The exposed strands of this target set a mixed chemical problem. Acidic side chains sit beside a basic one and a histidine, with small hydrophobic patches between them, and the strand edge offers backbone groups that need hydrogen-bonding partners. A binder had to satisfy charge, cover the greasy spots and pair with that edge all at once.

The target was a glyoxalase/bleomycin resistance/dioxygenase family protein from Actinomycetes, and the binder was a minibinder. Structures and binding effects alike were computed; they are presumably reasonable guesses, not measurements.

Target: MSDPKPVGVTLLVLYSPQLEECWRFYQGLGLDFAAERHGQGPEHYAAVLPNGMVFELYPARPGRQTDALRLGLAVDGSTATPPLTPGRHILTDPDGRTVEVHST
Starting binder, the first reference: MSLKNRANIEVPLEFKSGEKKTLVARTLREILRKAQKEVAGGKVAELHMVITDLKGKVLSEVKMGNPQLKYIRVRFERIARAAYEELAQ

In the starting model, binder strand 4 paired with the target's edge from Arg37 to Gly39 and at Ala35, while binder helix 2 lay across Ala34, Glu36, Val48 and Val54.

### Round 1: E61L

In the event of E61L, affinity for the target would probably decrease sharply, so the reference stayed. Glu61, on binder strand 4, had paired with target Arg37 through its backbone and formed a salt bridge to it through its side chain. With Leu61 the model gave no dependable interface. The likely reason is charge: leucine cannot answer an arginine.

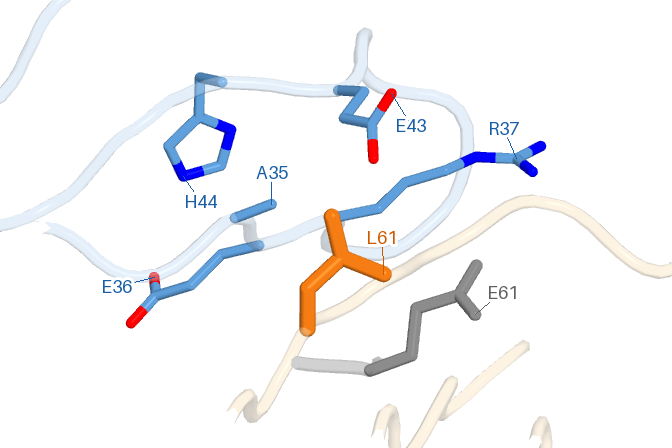
E61L laid onto the earlier design's pose, with the old side chain in gray, the new one in orange and target residues Ala35, Glu36, Arg37, Glu43 and His44 in blue. These views use one predicted model apiece and draw its polar contacts as dashes; the text follows the consensus of the predictions, so the two can differ.

### Round 2: S60Q and V62L

The double variant S60Q, V62L was annotated as strongly affinity-lowering, a prediction that left the reference unchanged. On binder strand 4, Ser60 had only brushed target Arg37 and His38, while Val62 had rested against Glu36. Neither new contact could be read reliably. Both swaps made side chains larger, which may have crowded the strand, but the pair could not say which mattered.

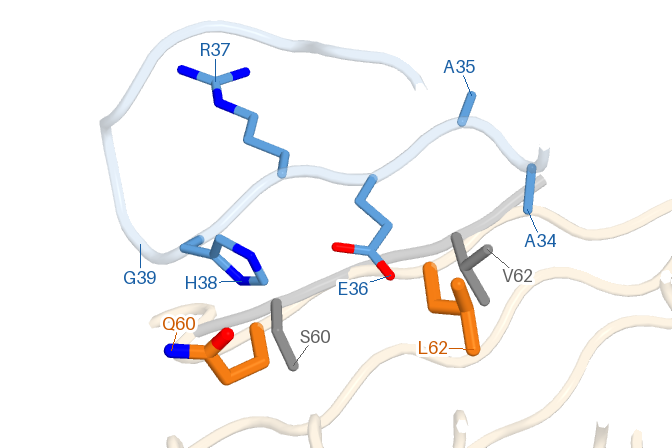
S60Q and V62L, with target residues Ala34, Ala35, Glu36, Arg37, His38 and Gly39.

### Round 3: R75Q

Judged against the reference, R75Q conferred no real change in predicted binding and was not carried forward. Arg75, on binder helix 2, had used its side chain to hydrogen-bond the backbones of target Asp32 and Ala46, and had covered Ala34. Gln75 kept only faint contacts there. Binder Ser60 gained a hydrogen bond to His38, which may have offset the loss.

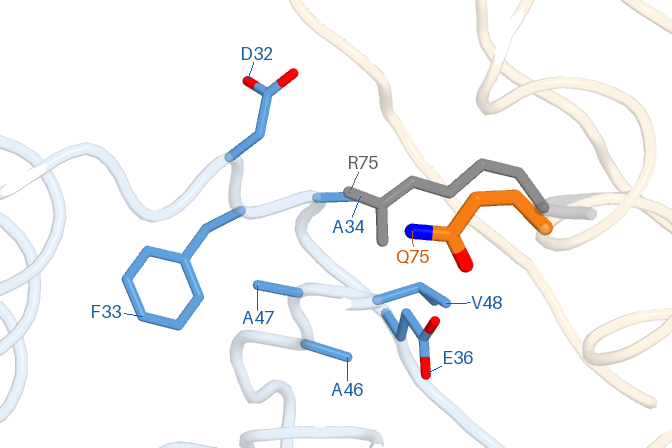
R75Q, with target residues Asp32, Phe33, Ala34, Glu36, Ala46, Ala47 and Val48.

### Round 4: V62I and R78H

In the event of V62I with R78H, affinity would probably decrease sharply; the reference stood. Val62 had touched target Glu36 from strand 4. Arg78, on binder helix 2, had bridged Glu36 and Glu56 and lain against Val54. The modelled interface was lost. Histidine is shorter and less reliably charged than arginine, a plausible cause, though V62I was never separated from it.

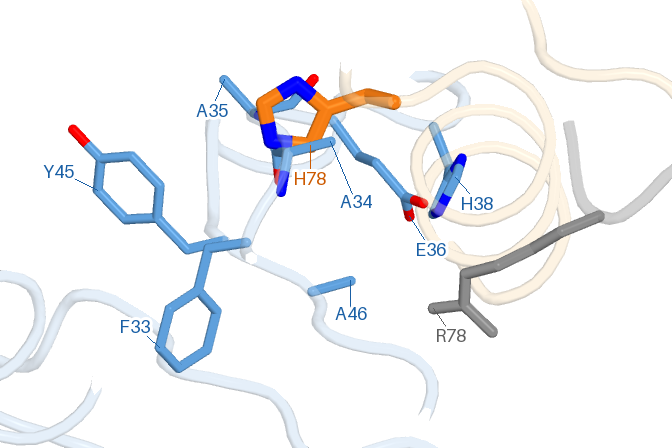
R78H laid onto the earlier design's pose, with target residues Phe33, Ala34, Ala35, Glu36, His38, Tyr45 and Ala46.

### Round 5: L59R

Variant L59R was annotated as affinity-preserving, again a prediction, and the reference was kept. Leu59, on binder strand 4, had met target Gly39 backbone to backbone, and Arg59 did the same. Since the side chain had no listed contact before or after, its identity probably counted for little.

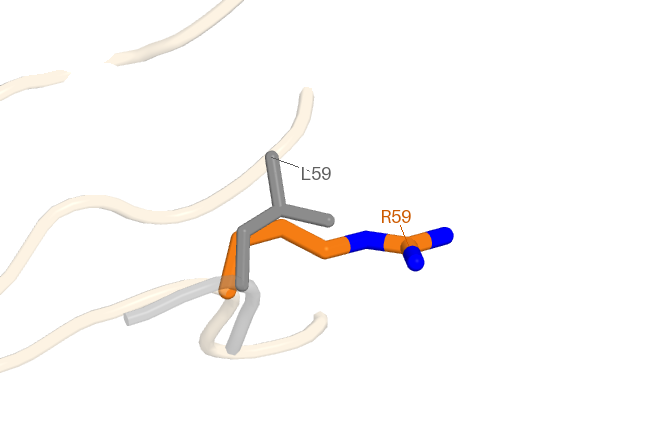
L59R, with no target residue close enough to be drawn.

### Round 6: R78W and I79L

Judged against the reference, R78W with I79L conferred much diminished predicted binding, and neither was kept. On binder helix 2, Arg78 had held its salt bridges to target Glu36 and Glu56, with Ile79 also against Glu36. No trustworthy contacts remained to compare. Tryptophan carries no charge to offer two glutamates, which probably hurt, but the share due to I79L stayed unknown.

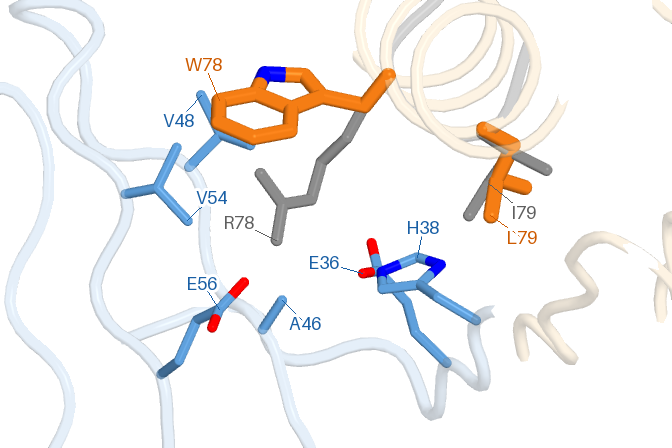
R78W and I79L laid onto the earlier design's pose, with target residues Glu36, His38, Ala46, Val48, Val54 and Glu56.

### Round 7: K63M

In the event of K63M, affinity would probably decrease sharply, and the reference remained. Lys63, on binder strand 4, had paired with target Ala35 through its backbone alone. The swap changed only the side chain, yet the predicted interface fell apart. Loss of positive charge near an acidic surface is a possible reason; the listed contacts did not show one.

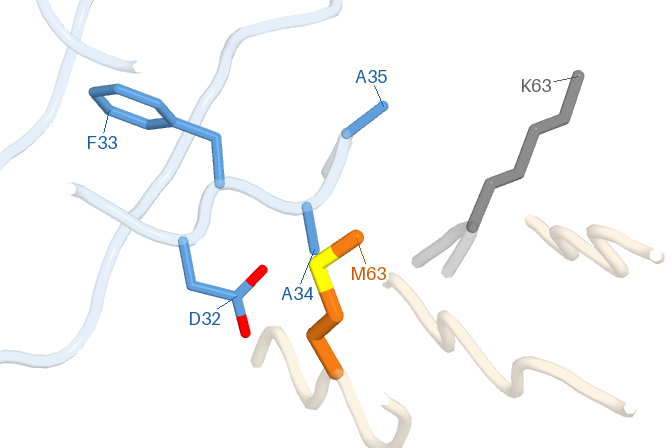
K63M laid onto the earlier design's pose, with target residues Asp32, Phe33, Ala34 and Ala35.

### Round 8: R75Y and A82Y

The double variant R75Y, A82Y was annotated as affinity-enhancing, a predicted gain that made it the new reference. On binder helix 2, Tyr75 kept the side-chain hydrogen bonds to the backbones of target Asp32 and Ala46, added one to Val48, and covered Val48 as well as Ala34. Tyr82 still sat against His38, as Ala82 had, and binder Ser60 gained a hydrogen bond to that histidine. An aromatic ring with a polar hydroxyl suits such a mixed patch, though the two swaps were not tested apart.

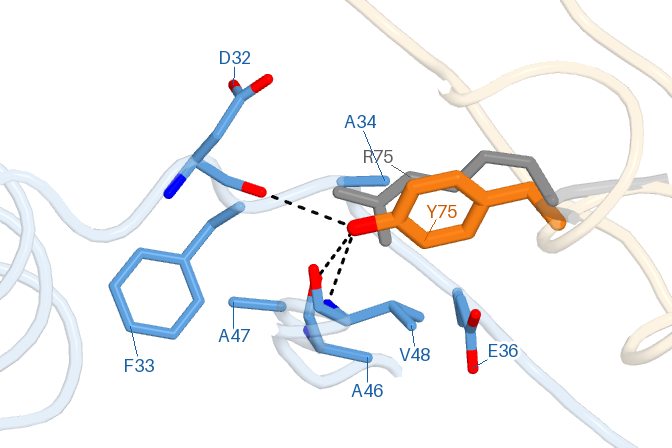
R75Y, with target residues Asp32, Phe33, Ala34, Glu36, Ala46, Ala47 and Val48.

### Round 9: K63R

Judged against the new reference, K63R conferred no real change in predicted binding and was set aside. Arg63 kept the backbone pairing with target Ala35 that Lys63 had made. Both side chains are positively charged, which fits the idea that charge mattered at this strand position.

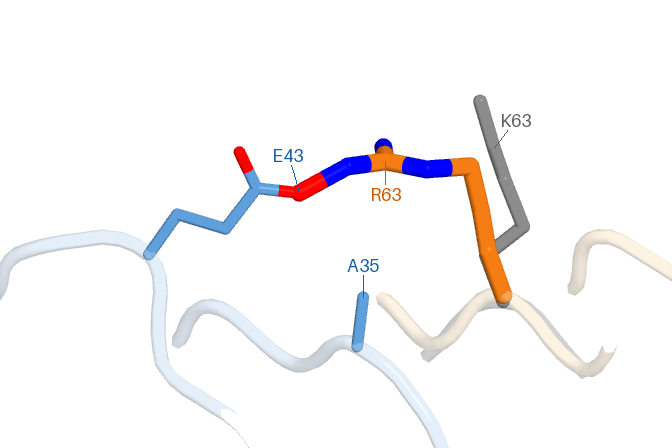
K63R, with target residues Ala35 and Glu43.

### Round 10: R6A and P67L

In the event of R6A with P67L, affinity would probably increase, and the pair became the reference. Both residues sat in binder loops without steady target contacts. Ala6 still had none, but Leu67 now lay against target Asp32. Nearby, binder Gln68 also settled on Asp32 and exchanged one hydrogen bond to it for another to its backbone, while Tyr75 lost its own bond there. Ser60 kept touching His38 but no longer hydrogen-bonded it. The added loop contact may have helped; the separate effects were not resolved.

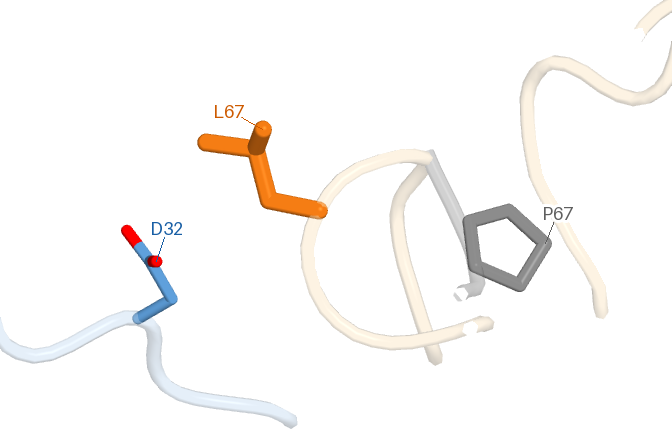
P67L, with the old binder laid onto the new pose, and target residue Asp32.

### Round 11: V62L

Variant V62L was annotated as affinity-lowering, a plain predicted loss, and was dropped. Val62 had rested on target Glu36 from strand 4; Leu62 made only glancing contact with Ala34, Ala35 and Glu36. Tyr75 gained a hydrogen bond to the backbone of Val48, without rescuing the prediction. The bulkier side chain probably fitted less well.

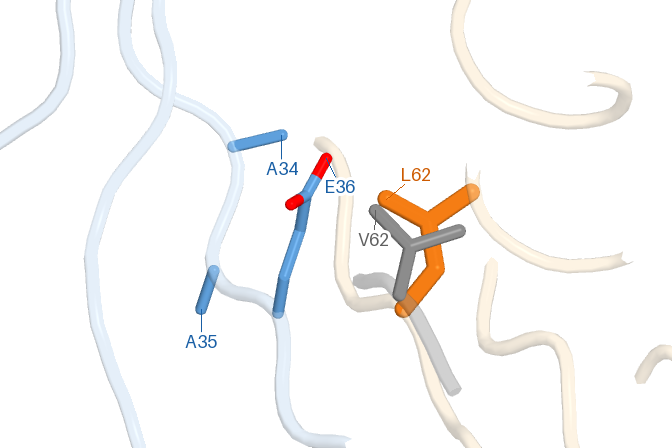
V62L, with target residues Ala34, Ala35 and Glu36.

### Round 12: V74A and R78V

Judged against the reference, V74A with R78V conferred much diminished predicted binding, and the reference held. On binder helix 2, Val74 had covered target Val48, and Arg78 had bridged Glu36 and Glu56 while touching Val54. The new interface could not be modelled dependably. Valine could not replace arginine's charge, a likely factor, though trimming Val74 may have contributed.

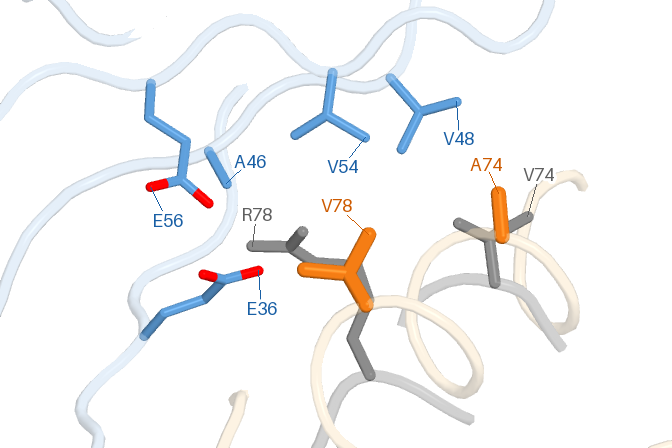
V74A and R78V, with target residues Glu36, Ala46, Val48, Val54 and Glu56.

### Round 13: Y71F and I79T

In the event of Y71F with I79T, affinity would probably stay put, so neither was adopted. Phe71, in a binder loop, covered target Val48 as Tyr71 had, which suggests the hydroxyl was dispensable. On helix 2, Thr79 gave up Ile79's contact with Glu36 and only grazed His38. Ser60 swapped its packing against His38 for a hydrogen bond.

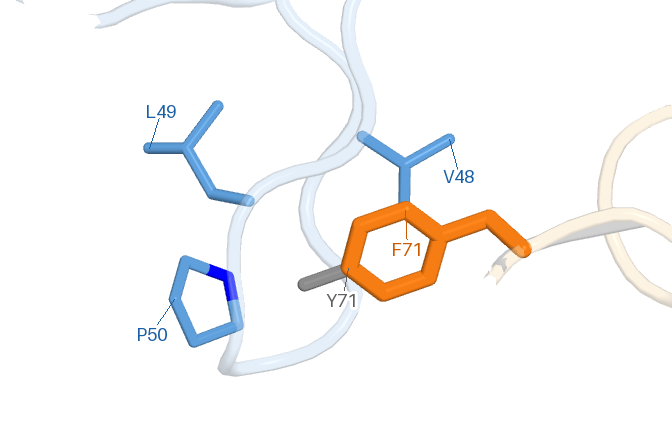
Y71F, with target residues Val48, Leu49 and Pro50.

### Round 14: I79M

Variant I79M was annotated as affinity-enhancing, and this predicted gain made it the reference. Met79, on binder helix 2, lay against target Glu36 just as Ile79 had, and Gln68 lost its hydrogen bond to the backbone of Asp32. The contacts therefore did not explain the improvement.

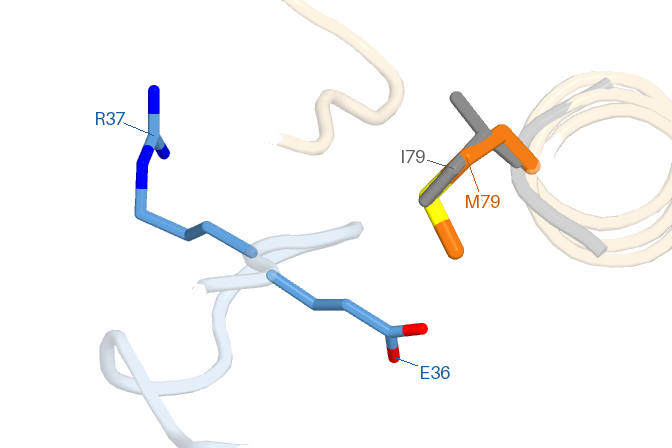
I79M, with target residues Glu36 and Arg37.

### Round 15: K57R and L59I

Judged against the reference, K57R with L59I conferred no real change in predicted binding, and it was not kept. Lys57, in a binder loop, had made slight contact with target Gln40, which Arg57 lost. Ile59 preserved the backbone pairing with Gly39 on strand 4, probably the part that counted there.

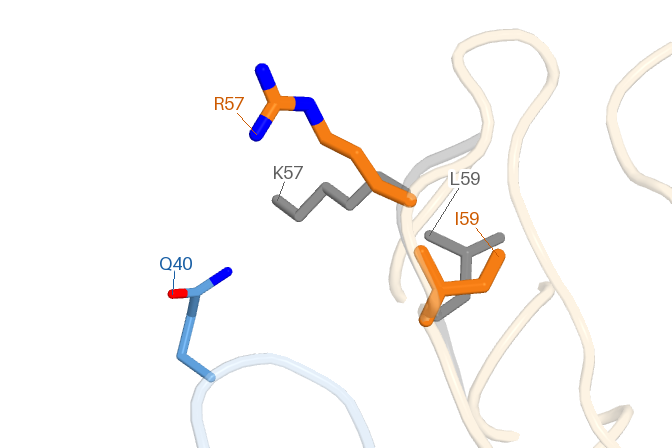
K57R and L59I, with target residue Gln40.

### Round 16: L67R

In the event of L67R, affinity would probably stay put, and Leu67 was retained. In its binder loop, Arg67 still covered target Asp32 and added a salt bridge to it. Opposite charges suited each other, but the extra bond brought no predicted gain, perhaps because it was exposed to water.

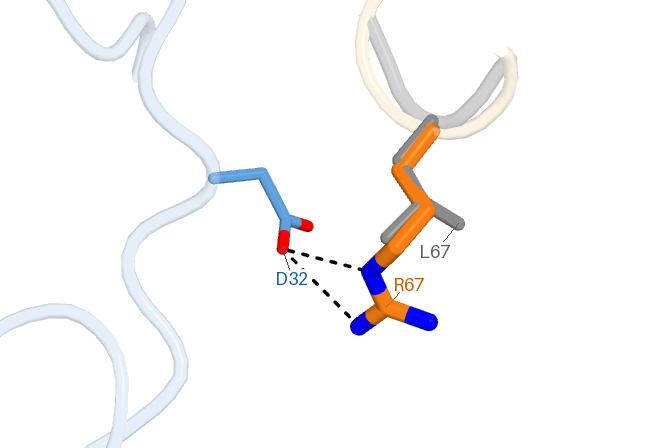
L67R, with target residue Asp32.

### Where the design ended

The reference from round 14 was the best overall. It carried R6A, P67L, R75Y, I79M and A82Y, and its predicted binding was far better than the start's.

Final binder: MSLKNAANIEVPLEFKSGEKKTLVARTLREILRKAQKEVAGGKVAELHMVITDLKGKVLSEVKMGNLQLKYIRVYFERMARYAYEELAQ

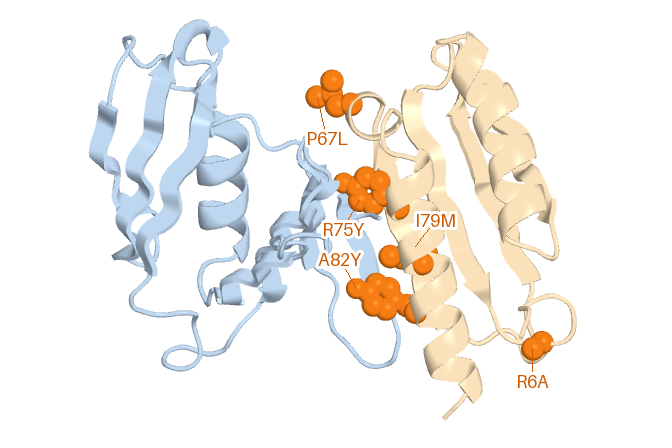
The whole final complex, with the target in pale blue, the binder in pale orange and the side chains that differ from the start as orange spheres.

### What this target wants from a binder

The predictions favored a strand that paired with the target's edge and kept Glu61 opposite Arg37. They favored a positive charge at position 63, where arginine matched lysine and methionine failed. Valine was the best choice seen at 62: leucine alone lowered predicted affinity. Position 59 tolerated varied side chains while its backbone pairing with Gly39 lasted.

On the helix, Arg78 facing Glu36 and Glu56 looked like an anchor. Every replacement came with a large predicted loss, though always beside another swap. Tyrosines at 75 and 82 were favored together over Ala46, Val48 and His38, and methionine was favored at 79. Near Asp32, leucine and arginine served equally at 67. The things to avoid were uncharged side chains at 61 and 63, and, with less certainty, the loss of arginine at 78.